Student: The target is a GCN5-related N-acetyltransferase from Candidatus Marinimicrobia, possibly just one domain of it: MDETKITLHRWQEPAACHVIQKIRYEVFVEEQKVPADEEIDRFDPVSLHVLVHLKTRNGVYEPVATGRLISDGHIGRIAVLKPYRGRGIGLLMMEVLEKKAMEKGISTVELDAQLQALPFYEKAGYIPYGCVFMDAGILHKKMKKILNNRNNEM

The starting design is a 63-residue minibinder: MPPRLLISTRDPKGRAREQIAPERYFDEVLEVLRAEDLDEVLVILETPEGLRVVMRQRRPRRQ

The two are predicted to dock like this:
Amino acid sequence: MDETKITLHRWQEPAACHVIQKIRYEVFVEEQKVPADEEIDRFDPVSLHVLVHLKTRNGVYEPVATGRLISDGHIGRIAVLKPYRGRGIGLLMMEVLEKKAMEKGISTVELDAQLQALPFYEKAGYIPYGCVFMDAGILHKKMKKILNNRNNEM
Amino acid sequence: MPPRLLISTRDPKGRAREQIAPERYFDEVLEVLRAEDLDEVLVILETPEGLRVVMRQRRPRRQ
Repeated sequence: MDETKITLHRWQEPAACHVIQKIRYEVFVEEQKVPADEEIDRFDPVSLHVLVHLKTRNGVYEPVATGRLISDGHIGRIAVLKPYRGRGIGLLMMEVLEKKAMEKGISTVELDAQLQALPFYEKAGYIPYGCVFMDAGILHKKMKKILNNRNNEM
Repeated sequence: MPPRLLISTRDPKGRAREQIAPERYFDEVLEVLRAEDLDEVLVILETPEGLRVVMRQRRPRRQ
């Protein structure tokens, strides 16, 4: 039985967009205190969005996580609802978004990592660069990953 | 277990935040926090030996 369901969406899909916004609001606005008027931005309508659902004991799939890929290779808005953290869901989303980036011919993906999340992105294969900076009151570091993995299994 | 920075800030609009950063960014973190427009800053280095205040800042009121 597959306990995890992953779907890909565009912002223009109303039901998916509503669920994505609800997850992001809970994580970024309520938990992290990002100003609500800064959470949705001009890239959302042109991004590829992922939704992760987990099957509950009652057999119902519940949405628990989301992330996005912008056409230039920037990954962002990675949010996992608090009860579902530490279960590999974030890494799974990164793998899906990276695969989609490779399908579009993108060879390097980038993101702005909150400093407390650096260990997660390092485990996902991202390397920090540039200087520490603050955005929306949260400390960040830029990170990147080269996706040229056509040949070798390790 | 790894040493880390526990960071508390308050901005001029009164928004308070708590953050954690890896110790290896100690100098950059302090440098960024000193440069930001923040009313309050407290940074604590957490190690196995204990907690140590490494930055404390409270800005005076301005007109």

Where do they meet?

Tutor: The binder's second strand runs past target K33, A136 to L139, L115 and Q116. The following loop reaches target L118, E122 and K141, and the binder's helix lies against target V132 and L139. Every structure and every effect on binding here is a prediction, with nothing measured. Each round is compared with the baseline, the best design so far.

Student: What does A16G do?

Tutor: The calculation is indifferent, so the baseline stays. Alanine and glycine at this strand position both only graze target K33, which suggests the methyl group contributes little.

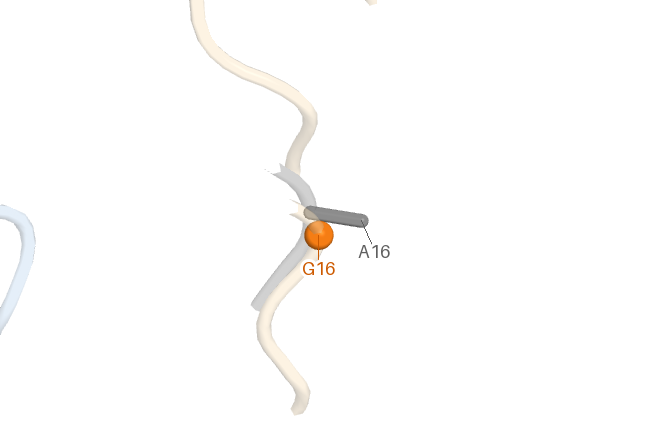
A16G, with no target residue near enough to draw; close-ups show old side chains in gray, new ones in orange and target residues in blue. Each close-up shows one of several predicted models, with close polar atoms joined by dashes; the text goes by what most predictions agree on, which may be fewer bonds.

Student: And I20V, R24Q and V29A together?

Tutor: They score below the baseline. Binder position 20 still hydrogen-bonds to target Q116, but no longer backbone to backbone. In the loop, neutral glutamine gives up R24's salt bridge to target E122. In the helix, V29 rested against target L139, which the smaller alanine hardly reaches. Binder A21 and Y25 also lose contact with target L115 and V132, respectively. Any of these could contribute.

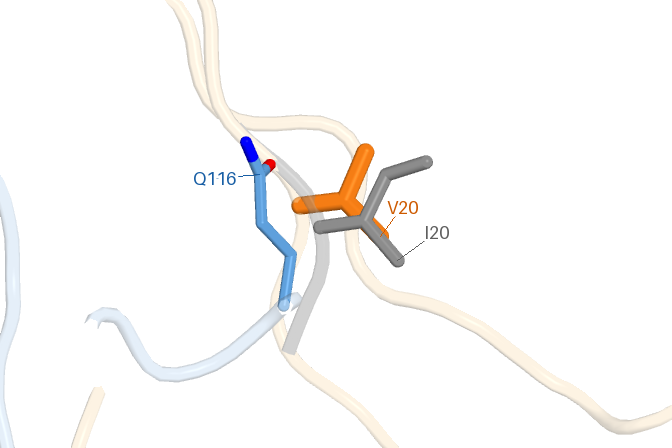
I20V beside target Q116.

Student: What about A16V, E28H and E36L?

Tutor: That is a large predicted loss, with no reliable binding arrangement to inspect. Binder E28, in the helix, had a salt bridge to target K141 and both touched V132 and hydrogen-bonded to its backbone. Histidine lacks that negative charge, a plausible cost. But binder E36 lay against target M134, and position 16 changes too, so the cause is open.

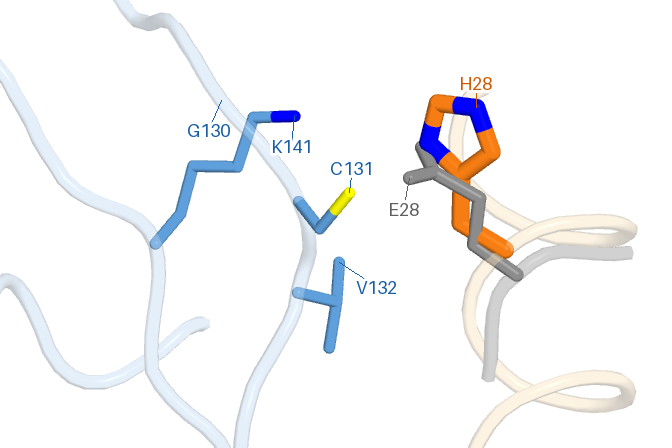
E28H with target G130, C131, V132 and K141.

Student: Next is A21S, E36L and L38F.

Tutor: The calculation strongly disfavors them and cannot place the binder with confidence. Serine puts a polar hydroxyl where binder A21 met the hydrophobic target L115. Binder L38, in a loop, had no lasting contact. E36L appears in both this loss and the previous one, but never alone.

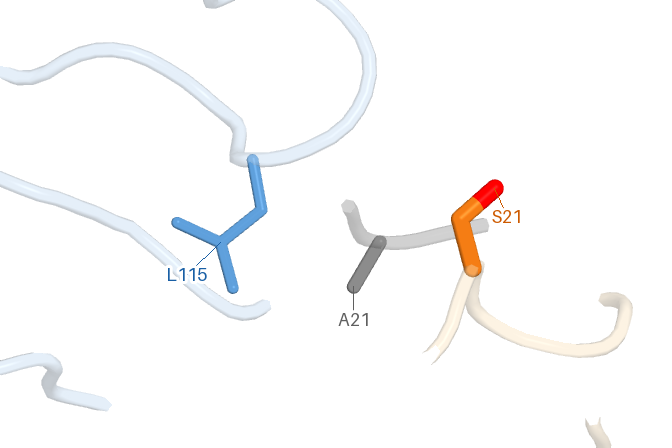
A21S laid onto the earlier design's pose, beside target L115.

Student: What happens with I20T?

Tutor: It scores above the baseline and is carried forward. Threonine keeps the backbone pairing with target Q116, and its backbone gains a further hydrogen bond to that residue, although binder Q19 loses contact with target I138. Threonine is branched like isoleucine and suits a strand, while being smaller and more polar, which may let the backbone settle better. Valine is similar in size, but it came with other mutations, so we cannot compare them cleanly.

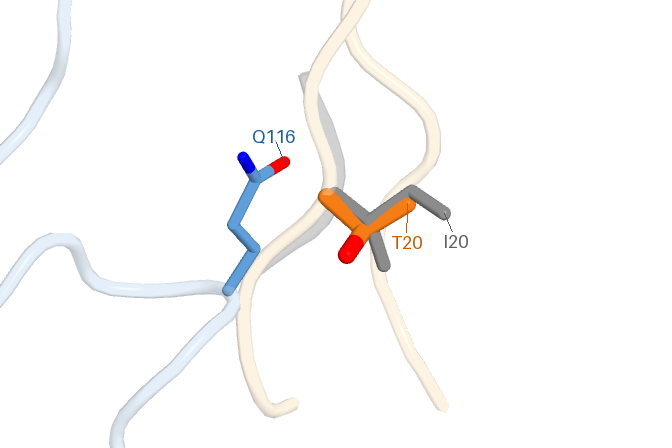
I20T beside target Q116.

Student: How do R17L, Q19F and R24E fare?

Tutor: Far below the new baseline, and the model finds no convincing complex. Binder R17 hydrogen-bonded to the backbone of target K33 and A136, and Q19 to that of G137 and L139. Leucine and phenylalanine side chains cannot do this. R24E also sets a negative charge where the binder faced target E122. All are plausible costs.

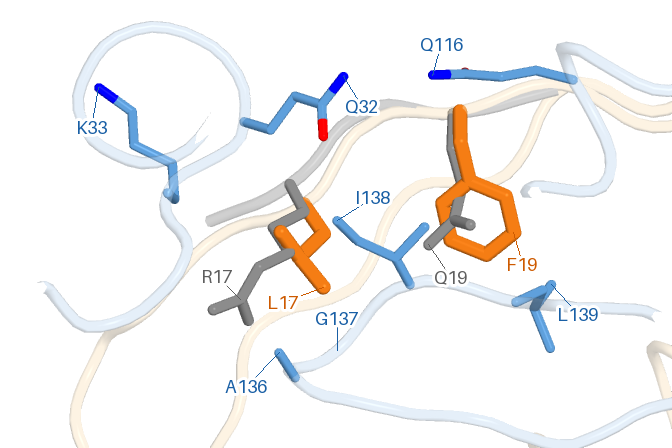
R17L and Q19F laid onto the earlier design's pose, with target Q32, K33, Q116 and A136 to L139.

Student: And A16E, E46D and V53P?

Tutor: A predicted gain, so all three join I20T in the baseline. The contacts do not explain it. Binder E16 only brushes target K33, as alanine did, and forms no salt bridge despite their opposite charges. Positions 46 and 53, in the binder's third and fourth strands, have no persistent target contact before or after. No single mutation can take the credit.

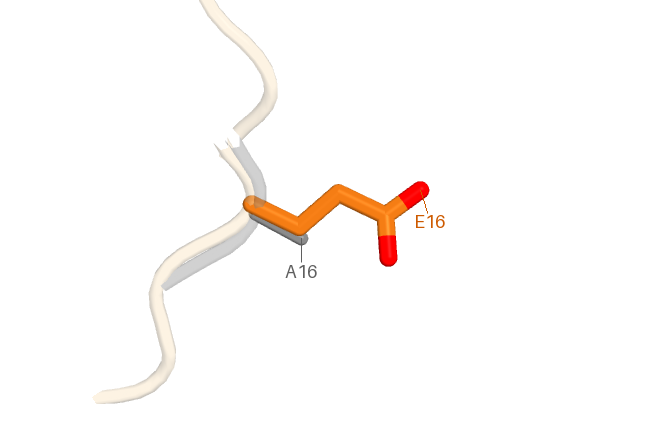
A16E, with no target residue close enough to draw.

Student: What does V32T do?

Tutor: It is disfavored by the calculation. Binder V32, in the helix, sits against target V132 and L139. Threonine keeps those contacts and adds target F133, while binder L33 now reaches target L139. Extra contacts evidently need not help. The likely cost is replacing a methyl with a hydroxyl on a hydrophobic patch.

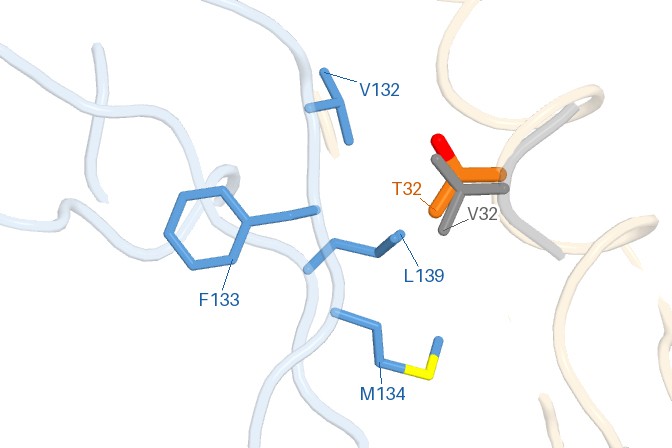
V32T with target V132, F133, M134 and L139.

Student: What about E16T, R24Y and E28L?

Tutor: The predicted loss is large. Binder Y24 hydrogen-bonds to target E122, but the salt bridge is gone. Binder L28 still touches target V132, yet loses the hydrogen bond to its backbone and the salt bridge to K141. Binder T16 loses a marginal contact with target K33. The missing charge pairs seem the likeliest explanation, though neither is tested alone.

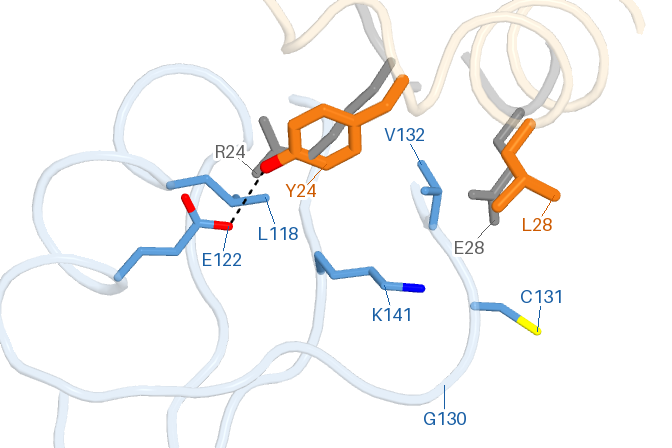
E28L and R24Y with target L118, E122, G130, C131, V132 and K141.

Student: And Q57R?

Tutor: It scores about level with the baseline and is not kept. Neither residue at this position in the binder's fourth strand engages the target steadily, so the added charge apparently finds no partner.

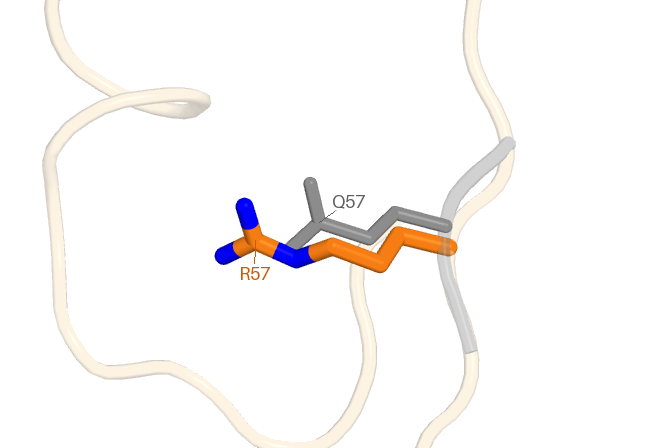
Q57R, with no target residue near enough to show.

Student: Then R15K, A21P and E36Q?

Tutor: These score far below the baseline. Binder R15 lay against target P35, whereas lysine hydrogen-bonds to the backbone of target K33. Binder Q36 still meets target M134. Binder P21, however, scarcely reaches target L115, and neighboring T20 loses its hydrogen bonds to target Q116. Proline restricts the backbone and may distort the strand here. Binder V32 also leaves target L139, and new contacts with target I138 and V132 do not compensate.

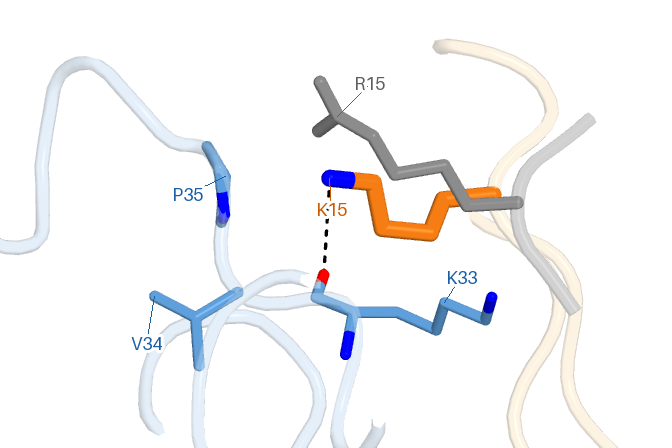
R15K with target K33, V34 and P35.

Student: How about R17Q, E28L and E36I?

Tutor: Again the calculation strongly disfavors them. In this baseline, binder R17 hydrogen-bonds to the backbone of target Q32, K33 and A136. The shorter glutamine keeps only the bond to Q32, while touching target G137 and I138. Binder L28 again lacks glutamate's polar links to target V132 and K141. Binder I36 retains target M134, but binder V32 slips off target L139. The pattern suggests that nonpolar contact replaces these polar links poorly.

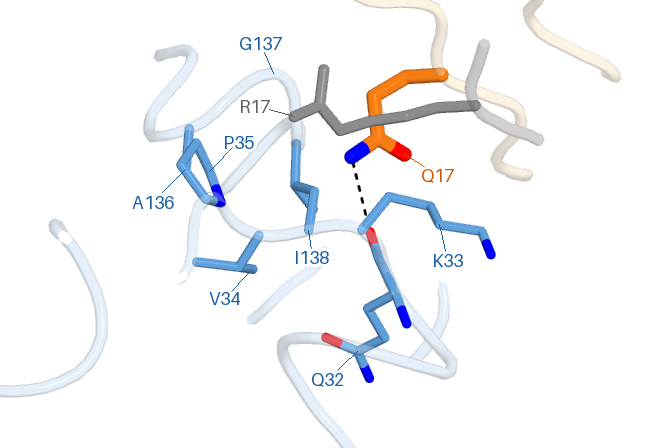
R17Q with target Q32 to P35 and A136 to I138.

Student: What comes of Y25Q?

Tutor: A large predicted loss, from one mutation. Binder Y25, in the loop, lies against target L118 and K141. Glutamine still touches L118 and hydrogen-bonds to K141, and binder P22 picks up target P119. I infer that the broad aromatic ring covers the leucine and the lysine's carbon chain in a way that a flexible amide cannot, even with a new hydrogen bond.

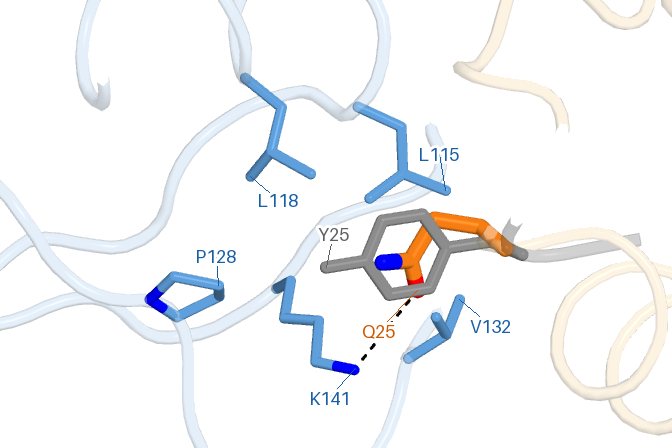
Y25Q with target L115, L118, P128, V132 and K141.

Student: And Q19K, A21K and E36D?

Tutor: They fall far below the baseline, leaving no trustworthy pose. Lysine at binder position 19 cannot both donate and accept hydrogen bonds as glutamine can along the target backbone. At 21, it brings length and charge beside target L115. Aspartate at 36 has less reach toward target M134. These are possible reasons only.

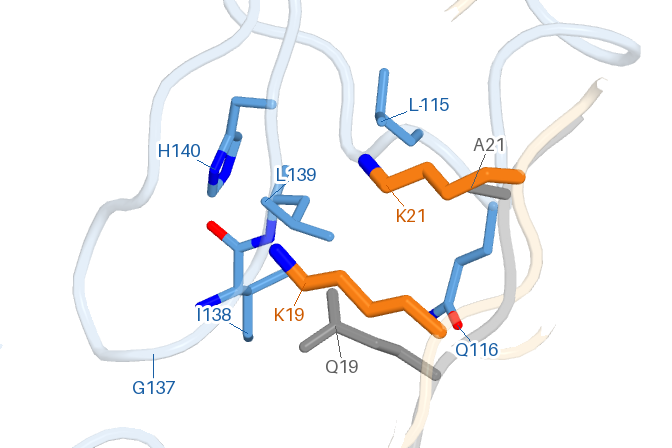
Q19K and A21K laid onto the earlier design's pose, with target L115, Q116 and G137 to H140.

Student: What about R17M, Q19R and R24K?

Tutor: The predicted loss is large, and the binder's placement is uncertain. Methionine lacks the donors that binder R17 offered the target backbone. Arginine at 19 is longer than glutamine and has no side-chain acceptor. Lysine at 24 could in principle still pair with target E122, so this round says little about it.

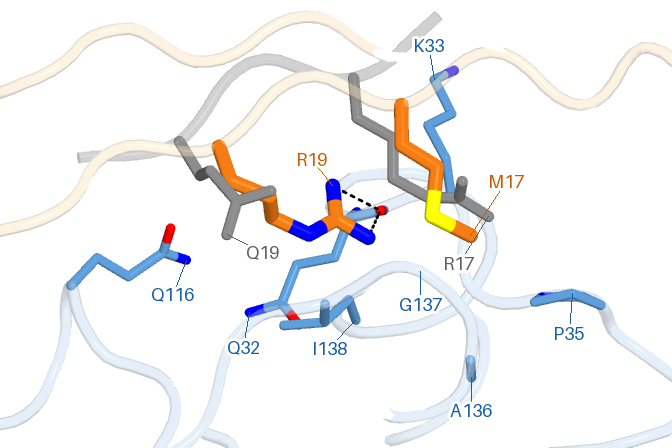
R17M and Q19R with target Q32, K33, P35, Q116 and A136 to I138.

Student: What does P60F do?

Tutor: The prediction is essentially unchanged, and the baseline stays. This loop position near the binder's end has no consistent target contact as either residue.

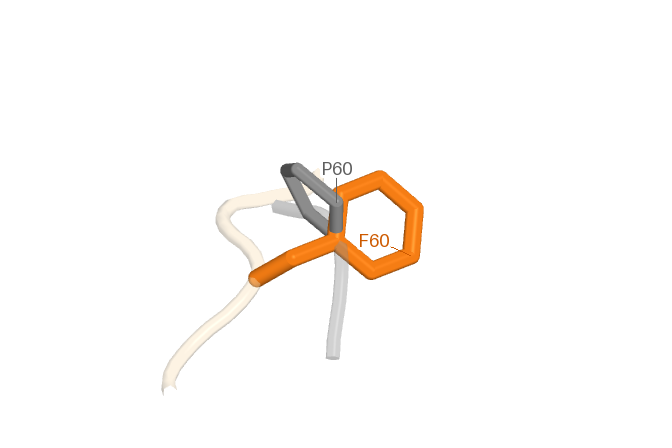
P60F, with no target residue within drawing range.

Student: And A21F, E28D and L33K?

Tutor: The calculation strongly disfavors the set and gives no dependable complex. Phenylalanine may be too bulky where binder A21 meets target L115. Aspartate keeps binder E28's charge but may fall short of target K141 and V132. Binder L33, in the helix, only skimmed target M134, and lysine adds charge there. Their effects cannot be separated.

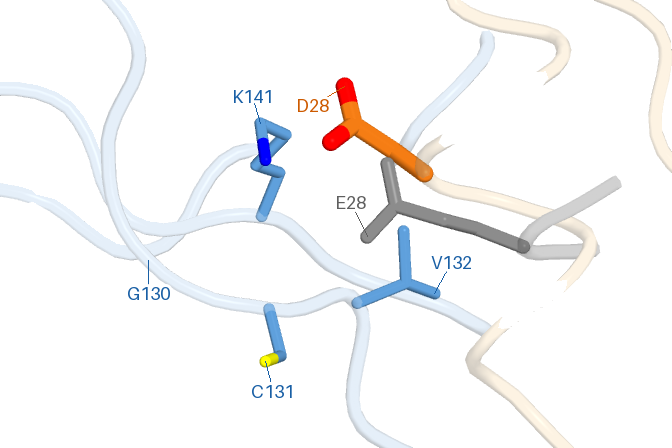
E28D with target G130, C131, V132 and K141.

Student: Which design is best overall?

Tutor: The one carrying A16E, I20T, E46D and V53P. It scores far above the start, with a confidently predicted interface: MPPRLLISTRDPKGREREQTAPERYFDEVLEVLRAEDLDEVLVILDTPEGLRPVMRQRRPRRQ

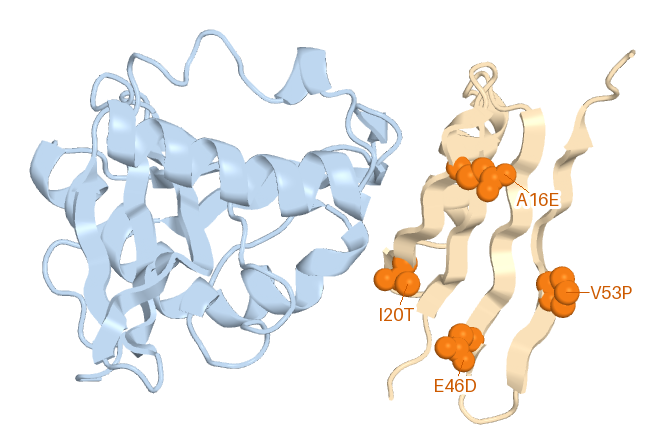
The final complex, with the target in pale blue, the binder in pale orange and side chains that differ from the start as orange spheres.

Student: So what does this target want from a binder?

Tutor: The predictions favor a strand that hydrogen-bonds to the target's backbone: binder R17 to target Q32, K33 and A136, Q19 to target G137 and L139, and T20 to target Q116. Beside these, the best design has compact, nonpolar A21 and P22 against target L115, and aromatic Y25 over target L118 and K141. Its helix offers hydrophobic V29 and V32 to the patch formed by target L139 and V132. Binder R24 and E28 supply opposite charges to target E122 and K141, while R15 and E36 rest against target P35 and M134.

Single mutations support threonine over isoleucine at binder position 20, and argue against glutamine at 25 or threonine at 32. Grouped mutations suggest, less firmly, avoiding proline, bulk or polarity at 21, and any replacement that sacrifices the polar links at 17, 19, 24 or 28. The changes at 57 and 60 make little predicted difference.